Q: A phenylalanine on a helix marks this site on the target, the SH3 domain-binding glutamic acid-rich-like protein of teleost fish.

The target sequence is: MSVVVYFSSAGGSREVKQQQNEIFQFLDAKKIIYRTLDITQSPDLKDEMRKKVGNPSAIPPQVFNGDKYCGDYQAFFNAVEDGKPEKFFKL

The starting nanobody is: QVQLVESGGALVQPGGSLRLSCAASGFTVSTSFMRWYRQAPGKEREWVAYISAYSITTSYEDSVKGRFTISRDDARNTVYLQMNSLKPEDTAVYYCAKLRFESGGYEVASWGQGTQVTVSS

This is the structural model for those sequences.
């Protein structure tokens, strides 16, 4: 299982913290195995996230499945409203 | 033709309780991101409670935390706000809102018409 979520434990805003938690809680509820990378642990992790997304301004959360980019919270939100949140994770 | 119809607003004494309802049509609340907002006289409309799709995450404005509870009934396609220990500063028109997420933030996609809550002795 290759789902990886880049997140920030410092959480910039209350909304970002909430958004990260929504993704984690969804993965937990569906029993989808995932890893997390806390970008506050190293500036290299933040740079890695932004490089992999291809956006130097990208902010967490950012979700990958292996080398495939799943998206940010916008993409997760849209997939949920479409009734297809599992497709967001490219499982 | 998304519609949100709030009900349950009333005049109550301090320390009282109310339950607001938001009946939704034209979309499914269980897969939607919803908030209650309120607008006190002369003030901007502000959010007070949030519920994510699938009721996984809720959050509250600090002044109502522990007193208000947002919930939903998927069978009735209805969102609720249970308000306990009401205070005069909770006096406001309360609005239910369906959210969208744009440009890194939440925006209101649809508003209800509002229901008046007045807390006064």
């Amino acid at each position: 299982m290759s789902v990886v979520v880049y997140f920030s434990s410092a959480g910039g805003s209350r909304e970002v913290k909430q958004q990260q938690n929504e993704i984690f809680q969804f993965l937990d509820a569906k029993k989808i195995i995932y890893r997390t990378l806390d970008i506050t642990q190293s500036p290299d992790l933040k740079d890695e996230m932004r490089k992999k997304v291809g956006n130097p301004s990208a902010i967490p959360p950012q979700v990958f499945n292996g080398d495939k980019y799943c998206g940010d919270y916008q993409a997760f939100f849209n997939a949920v409203e479409d009734g297809k949140p599992e497709k967001f994770f490219k499982l | 033709q998304v519609q949100l119809v709030e009900s349950g607003g009333a005049l109550v004494q301090p320390g009282g309780s109310l339950r607001l309802s938001c009946a939704a049509s034209g979309f499914t609340v269980s897969t939607s991101f919803m908030r209650w907002y309120r607008q006190a006289p002369g003030k901007e409309r502000e959010w007070v409670a949030y519920i994510s799709a699938y009721s996984i995450t809720t959050s509250y404005e600090d002044s109502v935390k522990g007193r208000f509870t947002i919930s939903r009934d998927d069978a009735r396609n209805t969102v609720y706000l249970q308000m306990n220990s009401l205070k005069p500063e909770d006096t406001a028109v309360y609005y239910c809102a369906k959210l969208r997420f744009e440009s890194g933030g939440y925006e209101v996609a649809s508003w209800g018409q509002g229901t008046q809550v007045t807390v006064s002795s």

How do they meet?

A: That residue, the target's F77, lies against the binder's F33 and F101, with numbering sequential along each chain rather than by an antibody scheme. All structures and outcomes here are computed predictions, not laboratory measurements. Each step mutates the best binder so far, called the baseline.

Q: What do A53P, R100T and F101V do?

A: They bring a large predicted loss, with no reliable pose. In CDR3, F101 lies against the target's Q19, Y73, Q74 and F77, while A53 and R100 only graze the surface. Valine may cover that patch poorly, though its effect isn't isolated.

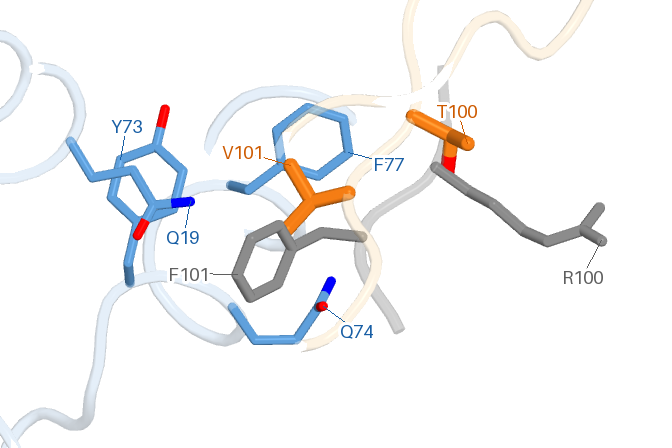
F101V and R100T near target Q19, Y73, Q74 and F77, with old side chains gray, new ones orange and target residues blue. Each close-up shows one of several predicted models, with close polar atoms joined by dashes; a bond that most other predictions lack is treated as absent in the text.

Q: And S32N, L99I and Y106A?

A: Predicted affinity is much lower, and the binder's placement is uncertain. S32 and L99 make little contact, but Y106 in CDR3 hydrogen-bonds to the target's Q18 and Y73. Losing its ring and hydroxyl is a plausible cause.

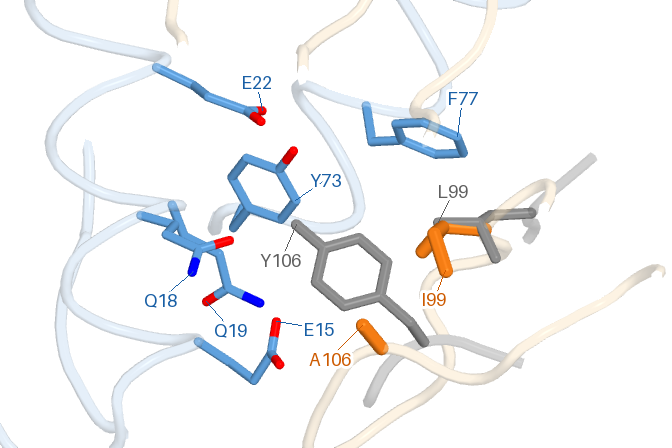
Y106A and L99I near target E15, Q18, Y73 and F77.

Q: What about F33Y, S52I and I56V?

A: They come out far behind in the prediction, without a dependable pose. F33 in CDR1 rests on target F77, V80 and E81; in CDR2, S52 meets target E22, and I56 target Q25 and F26. Reshaping any of them could spoil the fit.

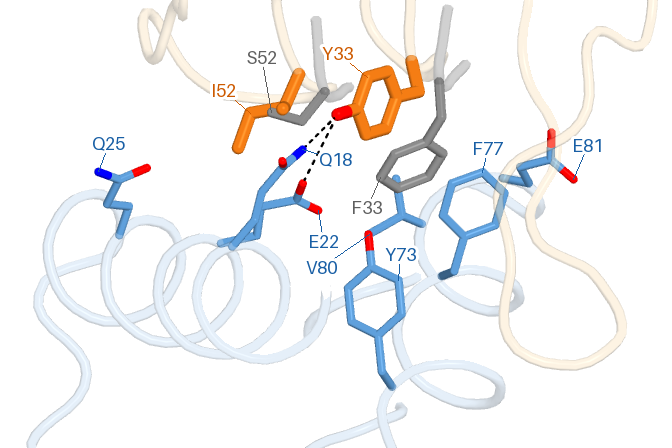
F33Y and S52I near target E22, F77, V80 and E81.

Q: How does T57W fare?

A: The prediction is essentially unchanged, so the baseline stays. Threonine touches target E22 and hydrogen-bonds to Q25. Tryptophan gives up that bond but spreads across target Q18, N21 and E22, perhaps an even trade.

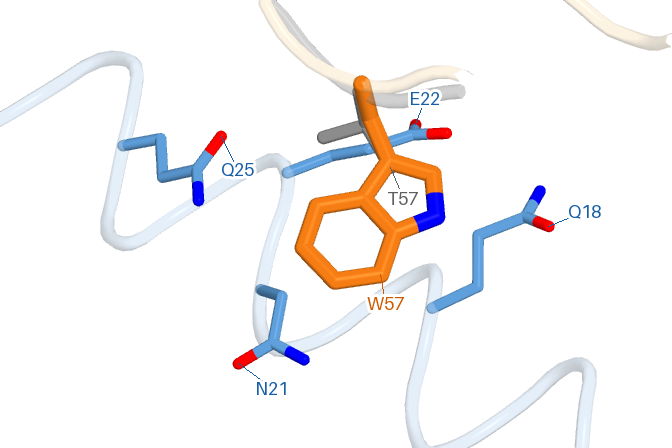
T57W near target Q18, N21, E22 and Q25.

Q: What happens with F33G, S52G and T57Y?

A: The predicted effect is strongly negative, and no convincing complex emerges. The glycines remove side chains that meet target F77, V80, E81 and E22, and may loosen the loops. This step alone cannot apportion the blame.

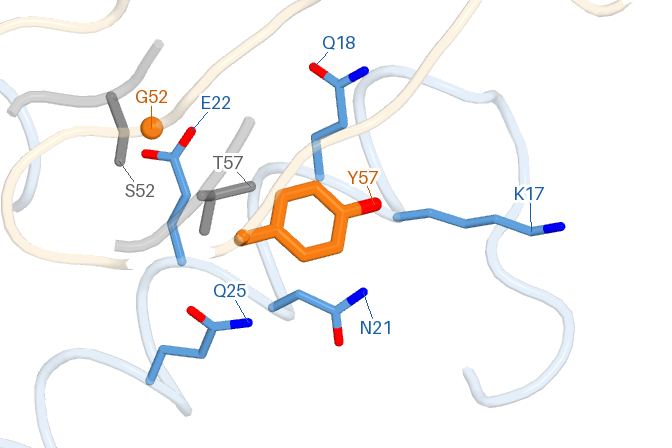
T57Y and S52G near target Q18, N21, E22 and Q25.

Q: And S52G and T57Y with G105R?

A: This is a predicted gain and becomes the baseline. Y57 trades threonine's hydrogen bond for broad contact with target Q18, N21, E22 and Q25, while G52 recedes from E22, possibly making room. Position 105 has no lasting contact either way. The binder's F33 and Y106 now reach target E22, though salt bridges to target E15 and R14 drop out. By inference, F33G was the previous step's main liability.

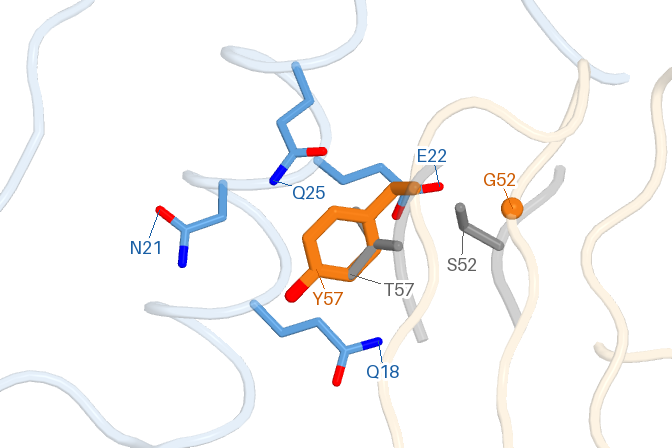
T57Y and S52G beside target Q18, N21, E22 and Q25.

Q: What does S55G do?

A: It is expected to help, and is carried forward. Neither residue at this CDR2 position steadily touches the target, so direct contacts don't explain it. Glycine may ease the loop's turn; elsewhere, the binder's T31 now meets target E81.

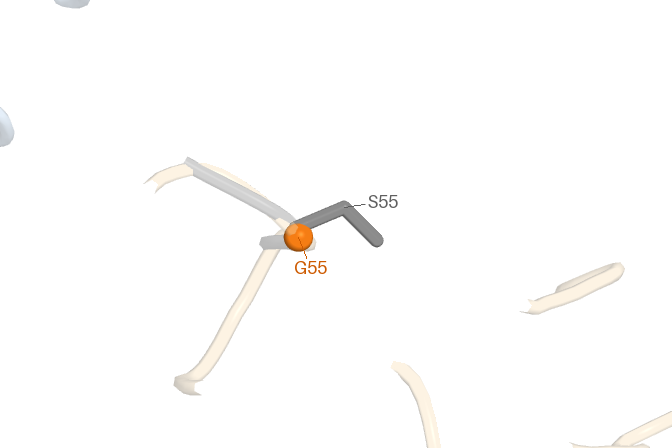
S55G, with no target residue close enough to draw.

Q: How about A53L, S103I and Y106A?

A: They are expected to hurt badly, leaving the pose unresolved. A53 and S103 only brush the target, whereas Y106 hydrogen-bonds to target E22 and Y73 and leans on F77. Suspicion again falls on Y106A, without proof.

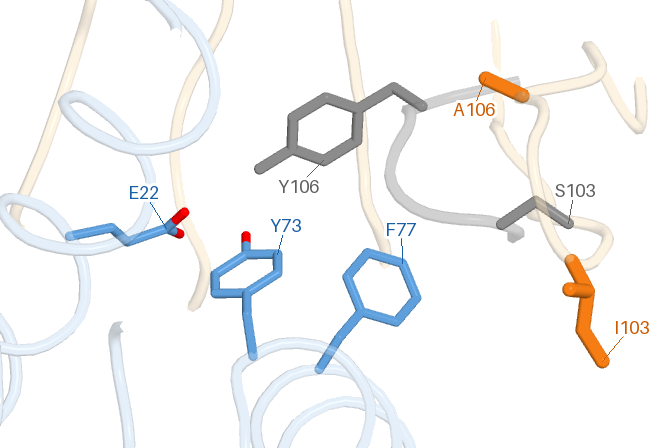
Y106A and S103I, overlaid on the baseline's pose, near target E22, Y73 and F77.

Q: What follows from V29F, T31R and E102K?

A: Predicted affinity is higher, and all three join the baseline. Where T31 only touches target E81, the longer arginine hydrogen-bonds to its backbone and extends to target D82 and G83. A positive side chain plausibly suits this acidic helix end. Position 29 still lacks steady contact and 102 only skims target Q74, but their contributions can't be excluded. Y106 loses its bond to target E22.

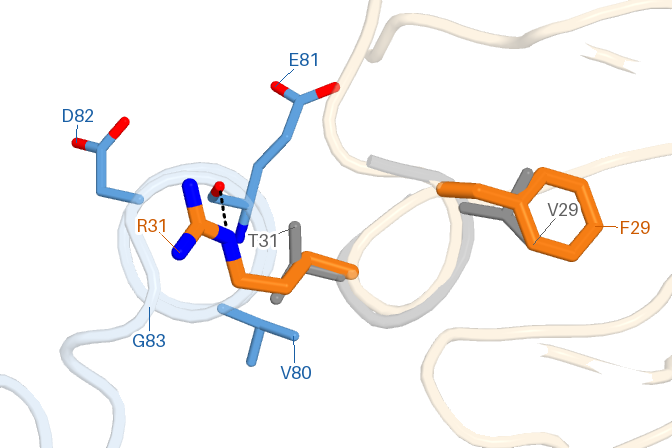
T31R and V29F with target V80, E81, D82 and G83.

Q: And Y50Q, K98H and K102S?

A: The predicted loss is large, with no trustworthy pose. In the baseline, Y50 hydrogen-bonds to target E22 and Y73, and K98 forms a salt bridge with target E81. Glutamine is shorter than tyrosine and histidine is mostly uncharged, so either could break these links.

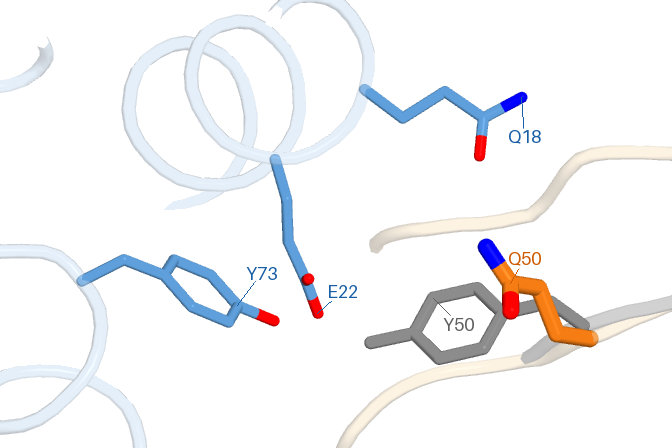
Y50Q, overlaid on the baseline's pose, near target Q18, E22 and Y73.

Q: What about F33A, Y50F and Y106F?

A: The variant falls far behind in the prediction. A33 scarcely reaches target F77. Without hydroxyls, F50 and F106 lose their hydrogen bonds, although F106 still lies against target Y73 and F77. The bonds from R31 and K98 to target E81 also go, so lost packing and lost polar contacts may both matter.

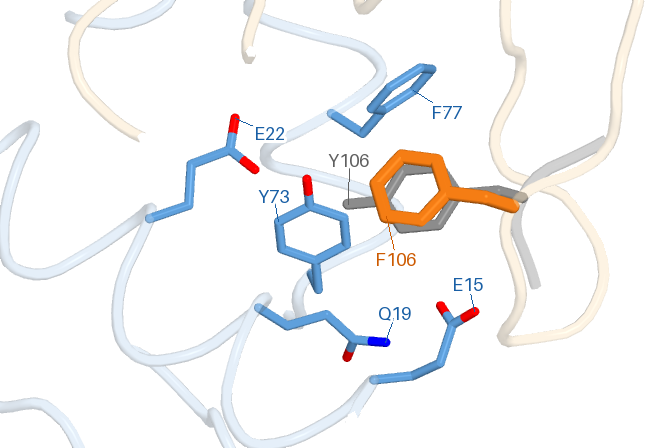
Y106F near target E22, Y73 and F77.

Q: How does Y57N fare alone?

A: Predicted affinity drops sharply. Asparagine hydrogen-bonds to target Q25 and still touches E22, but gives up Q18 and N21; the binder's Y50 also loses its bond to target Y73. A small polar group apparently can't replace the ring's coverage of this helix.

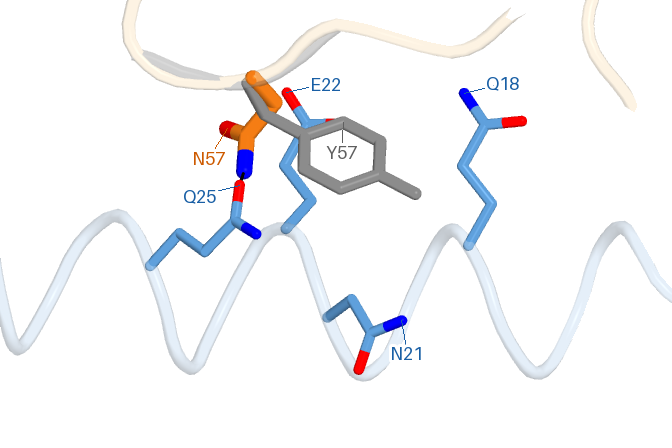
Y57N near target Q18, N21, E22 and Q25.

Q: What do F33I, G52A and L99V do?

A: Their predicted effect is heavily negative. I33 keeps target F77 but loses E22 and V80, A52 now presses on target E22, and V99 stays marginal. The binder's I56 also leaves target Q25 and A29. Both the missing ring and the added methyl could disturb the fit.

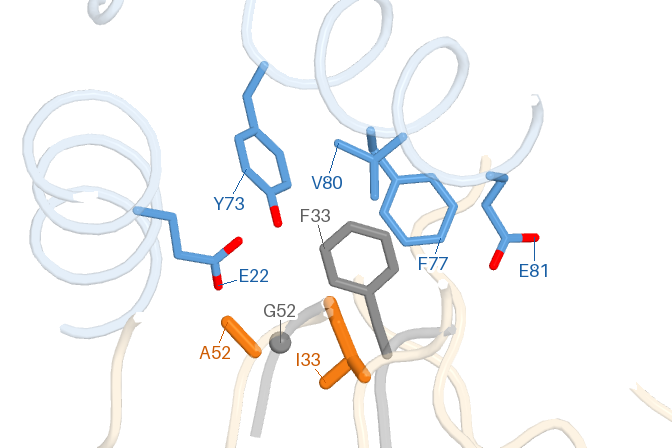
F33I and G52A near target E22, F77 and V80.

Q: And F33Y, Y57L and L99I?

A: They give a steep predicted loss. Y33 holds target F77 and V80 but not E22, L57 loses target Q18 and N21, and I99 changes little. Bonds to target E81 from R31 and K98 vanish too, suggesting that even similar side chains can unsettle their neighbours.

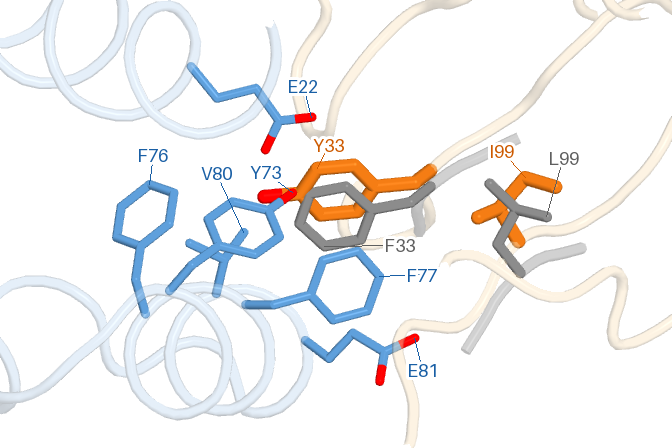
F33Y and L99I near target E22, F77, V80 and E81.

Q: What happens with Y57W, K98Y and F101V?

A: The set is expected to hurt greatly. W57 shifts from target Q18 and N21 toward F26 and F76, Y98 cannot keep the salt bridge to target E81, and V101 no longer reaches target Q19. New backbone hydrogen bonds don't appear to compensate.

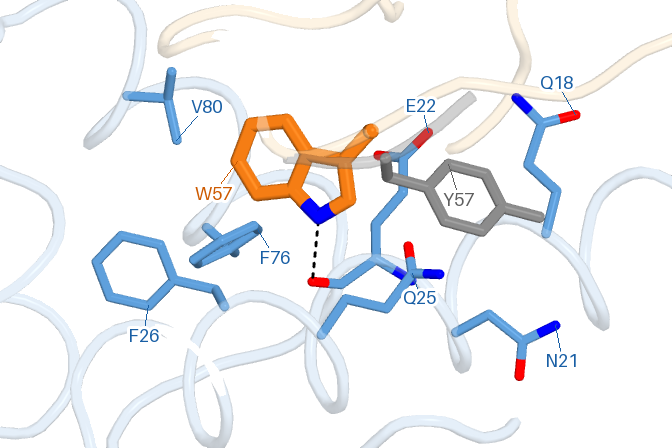
Y57W near target E22, Q25, F26 and F76.

Q: How about F33L, Y54F and Y57D?

A: Predicted affinity is far lower, and no clear pose forms. Y54 hardly touches the target, but F33 and Y57 are well-seated rings. Aspartate at 57 would also put a negative charge beside target E22, which may repel it.

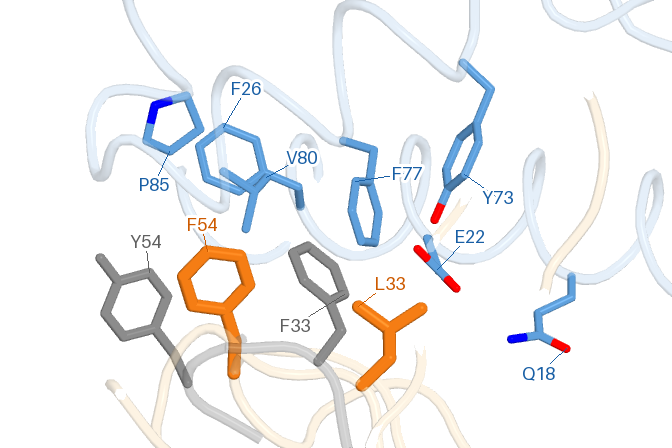
F33L and Y54F near target E22, F26, F77 and V80.

Q: What about R31K, Y57L and F101V?

A: They land far behind in the prediction. K31 keeps the charge but loses target D82 and the bond to E81's backbone, hinting that arginine's shape matters. L57 gives up target Q18 and Q25, and V101 target Q19.

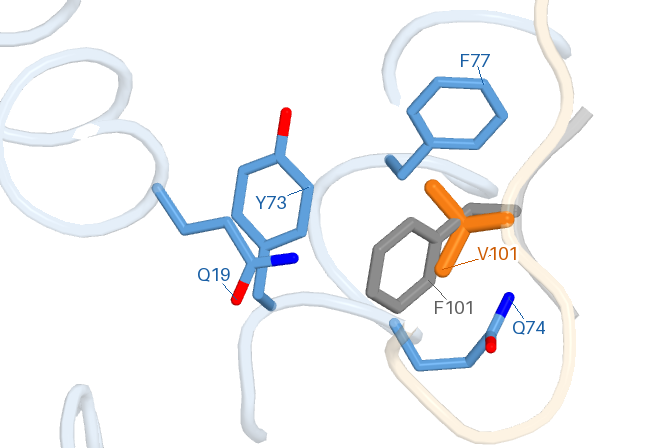
F101V near target Q19, Y73, Q74 and F77.

Q: And Y57L and F101V with A53P?

A: This is a predicted loss, though less severe. L57 and V101 shed the same contacts as in the previous step, while P53 settles against target V80, which alanine only grazes. Either that contact or retaining R31 could soften the damage.

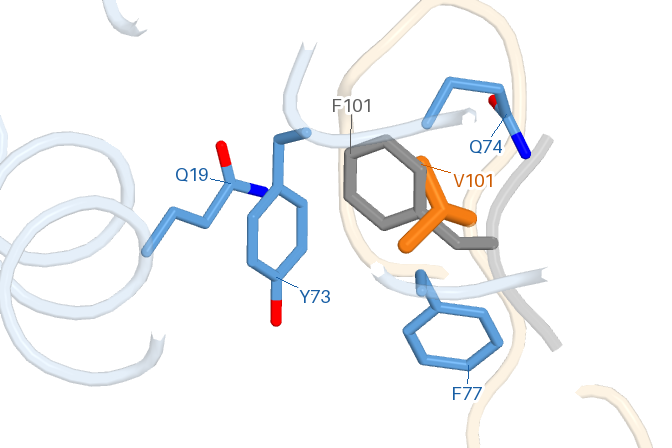
F101V beside target Q19, Y73, Q74 and F77.

Q: What do R31M, S59R and R100D do?

A: The predicted effect is strongly negative, with the binder's position in doubt. Methionine cannot reproduce arginine's hydrogen bond to target E81. S59 and R100 make only glancing contact, though R100D adds negative charge to a binder facing an acidic site, which may contribute.

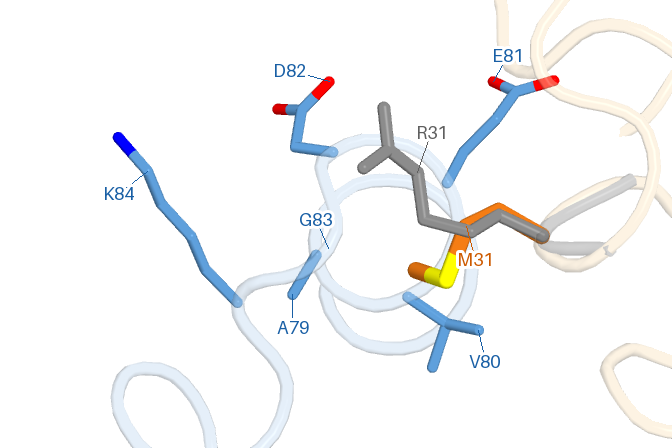
R31M, overlaid on the baseline's pose, near target E81, D82 and G83.

Q: Which design stands best overall?

A: The baseline carrying V29F, T31R, S52G, S55G, T57Y, E102K and G105R comes out far ahead of the start in the prediction, with a confidently modelled interface.

Its sequence is: QVQLVESGGALVQPGGSLRLSCAASGFTFSRSFMRWYRQAPGKEREWVAYIGAYGIYTSYEDSVKGRFTISRDDARNTVYLQMNSLKPEDTAVYYCAKLRFKSGRYEVASWGQGTQVTVSS

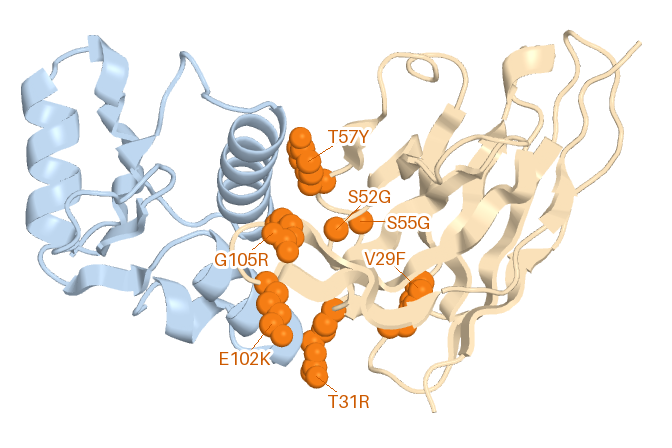
The whole complex, target pale blue and binder pale orange, with side chains that differ from the start as orange spheres.

Q: What does this target want from a binder?

A: The predictions favor aromatic rings spread over its helices: F33 against target E22, F77 and V80; F101 against target Q19, Y73, Q74 and F77; and Y57 along target Q18, N21, E22 and Q25. Beside them, I56 supplies hydrophobic contact with target F26 and A29. Tyrosines at 50 and 106 offer hydroxyls to target Y73, with Y50 also bonding to target E22.

They also favor complementary charges, with R31 and K98 at target E81. The framework's D62 pairs with target R14 in the final model, although that bridge comes and goes. Glycine is favored at binder position 55, and possibly at 52.

The predictions argue against shrinking those rings, stripping those hydroxyls or replacing R31 and K98. Most of that evidence comes from combined mutations; the cleanest preferences are glycine over serine at 55 and tyrosine over asparagine at 57.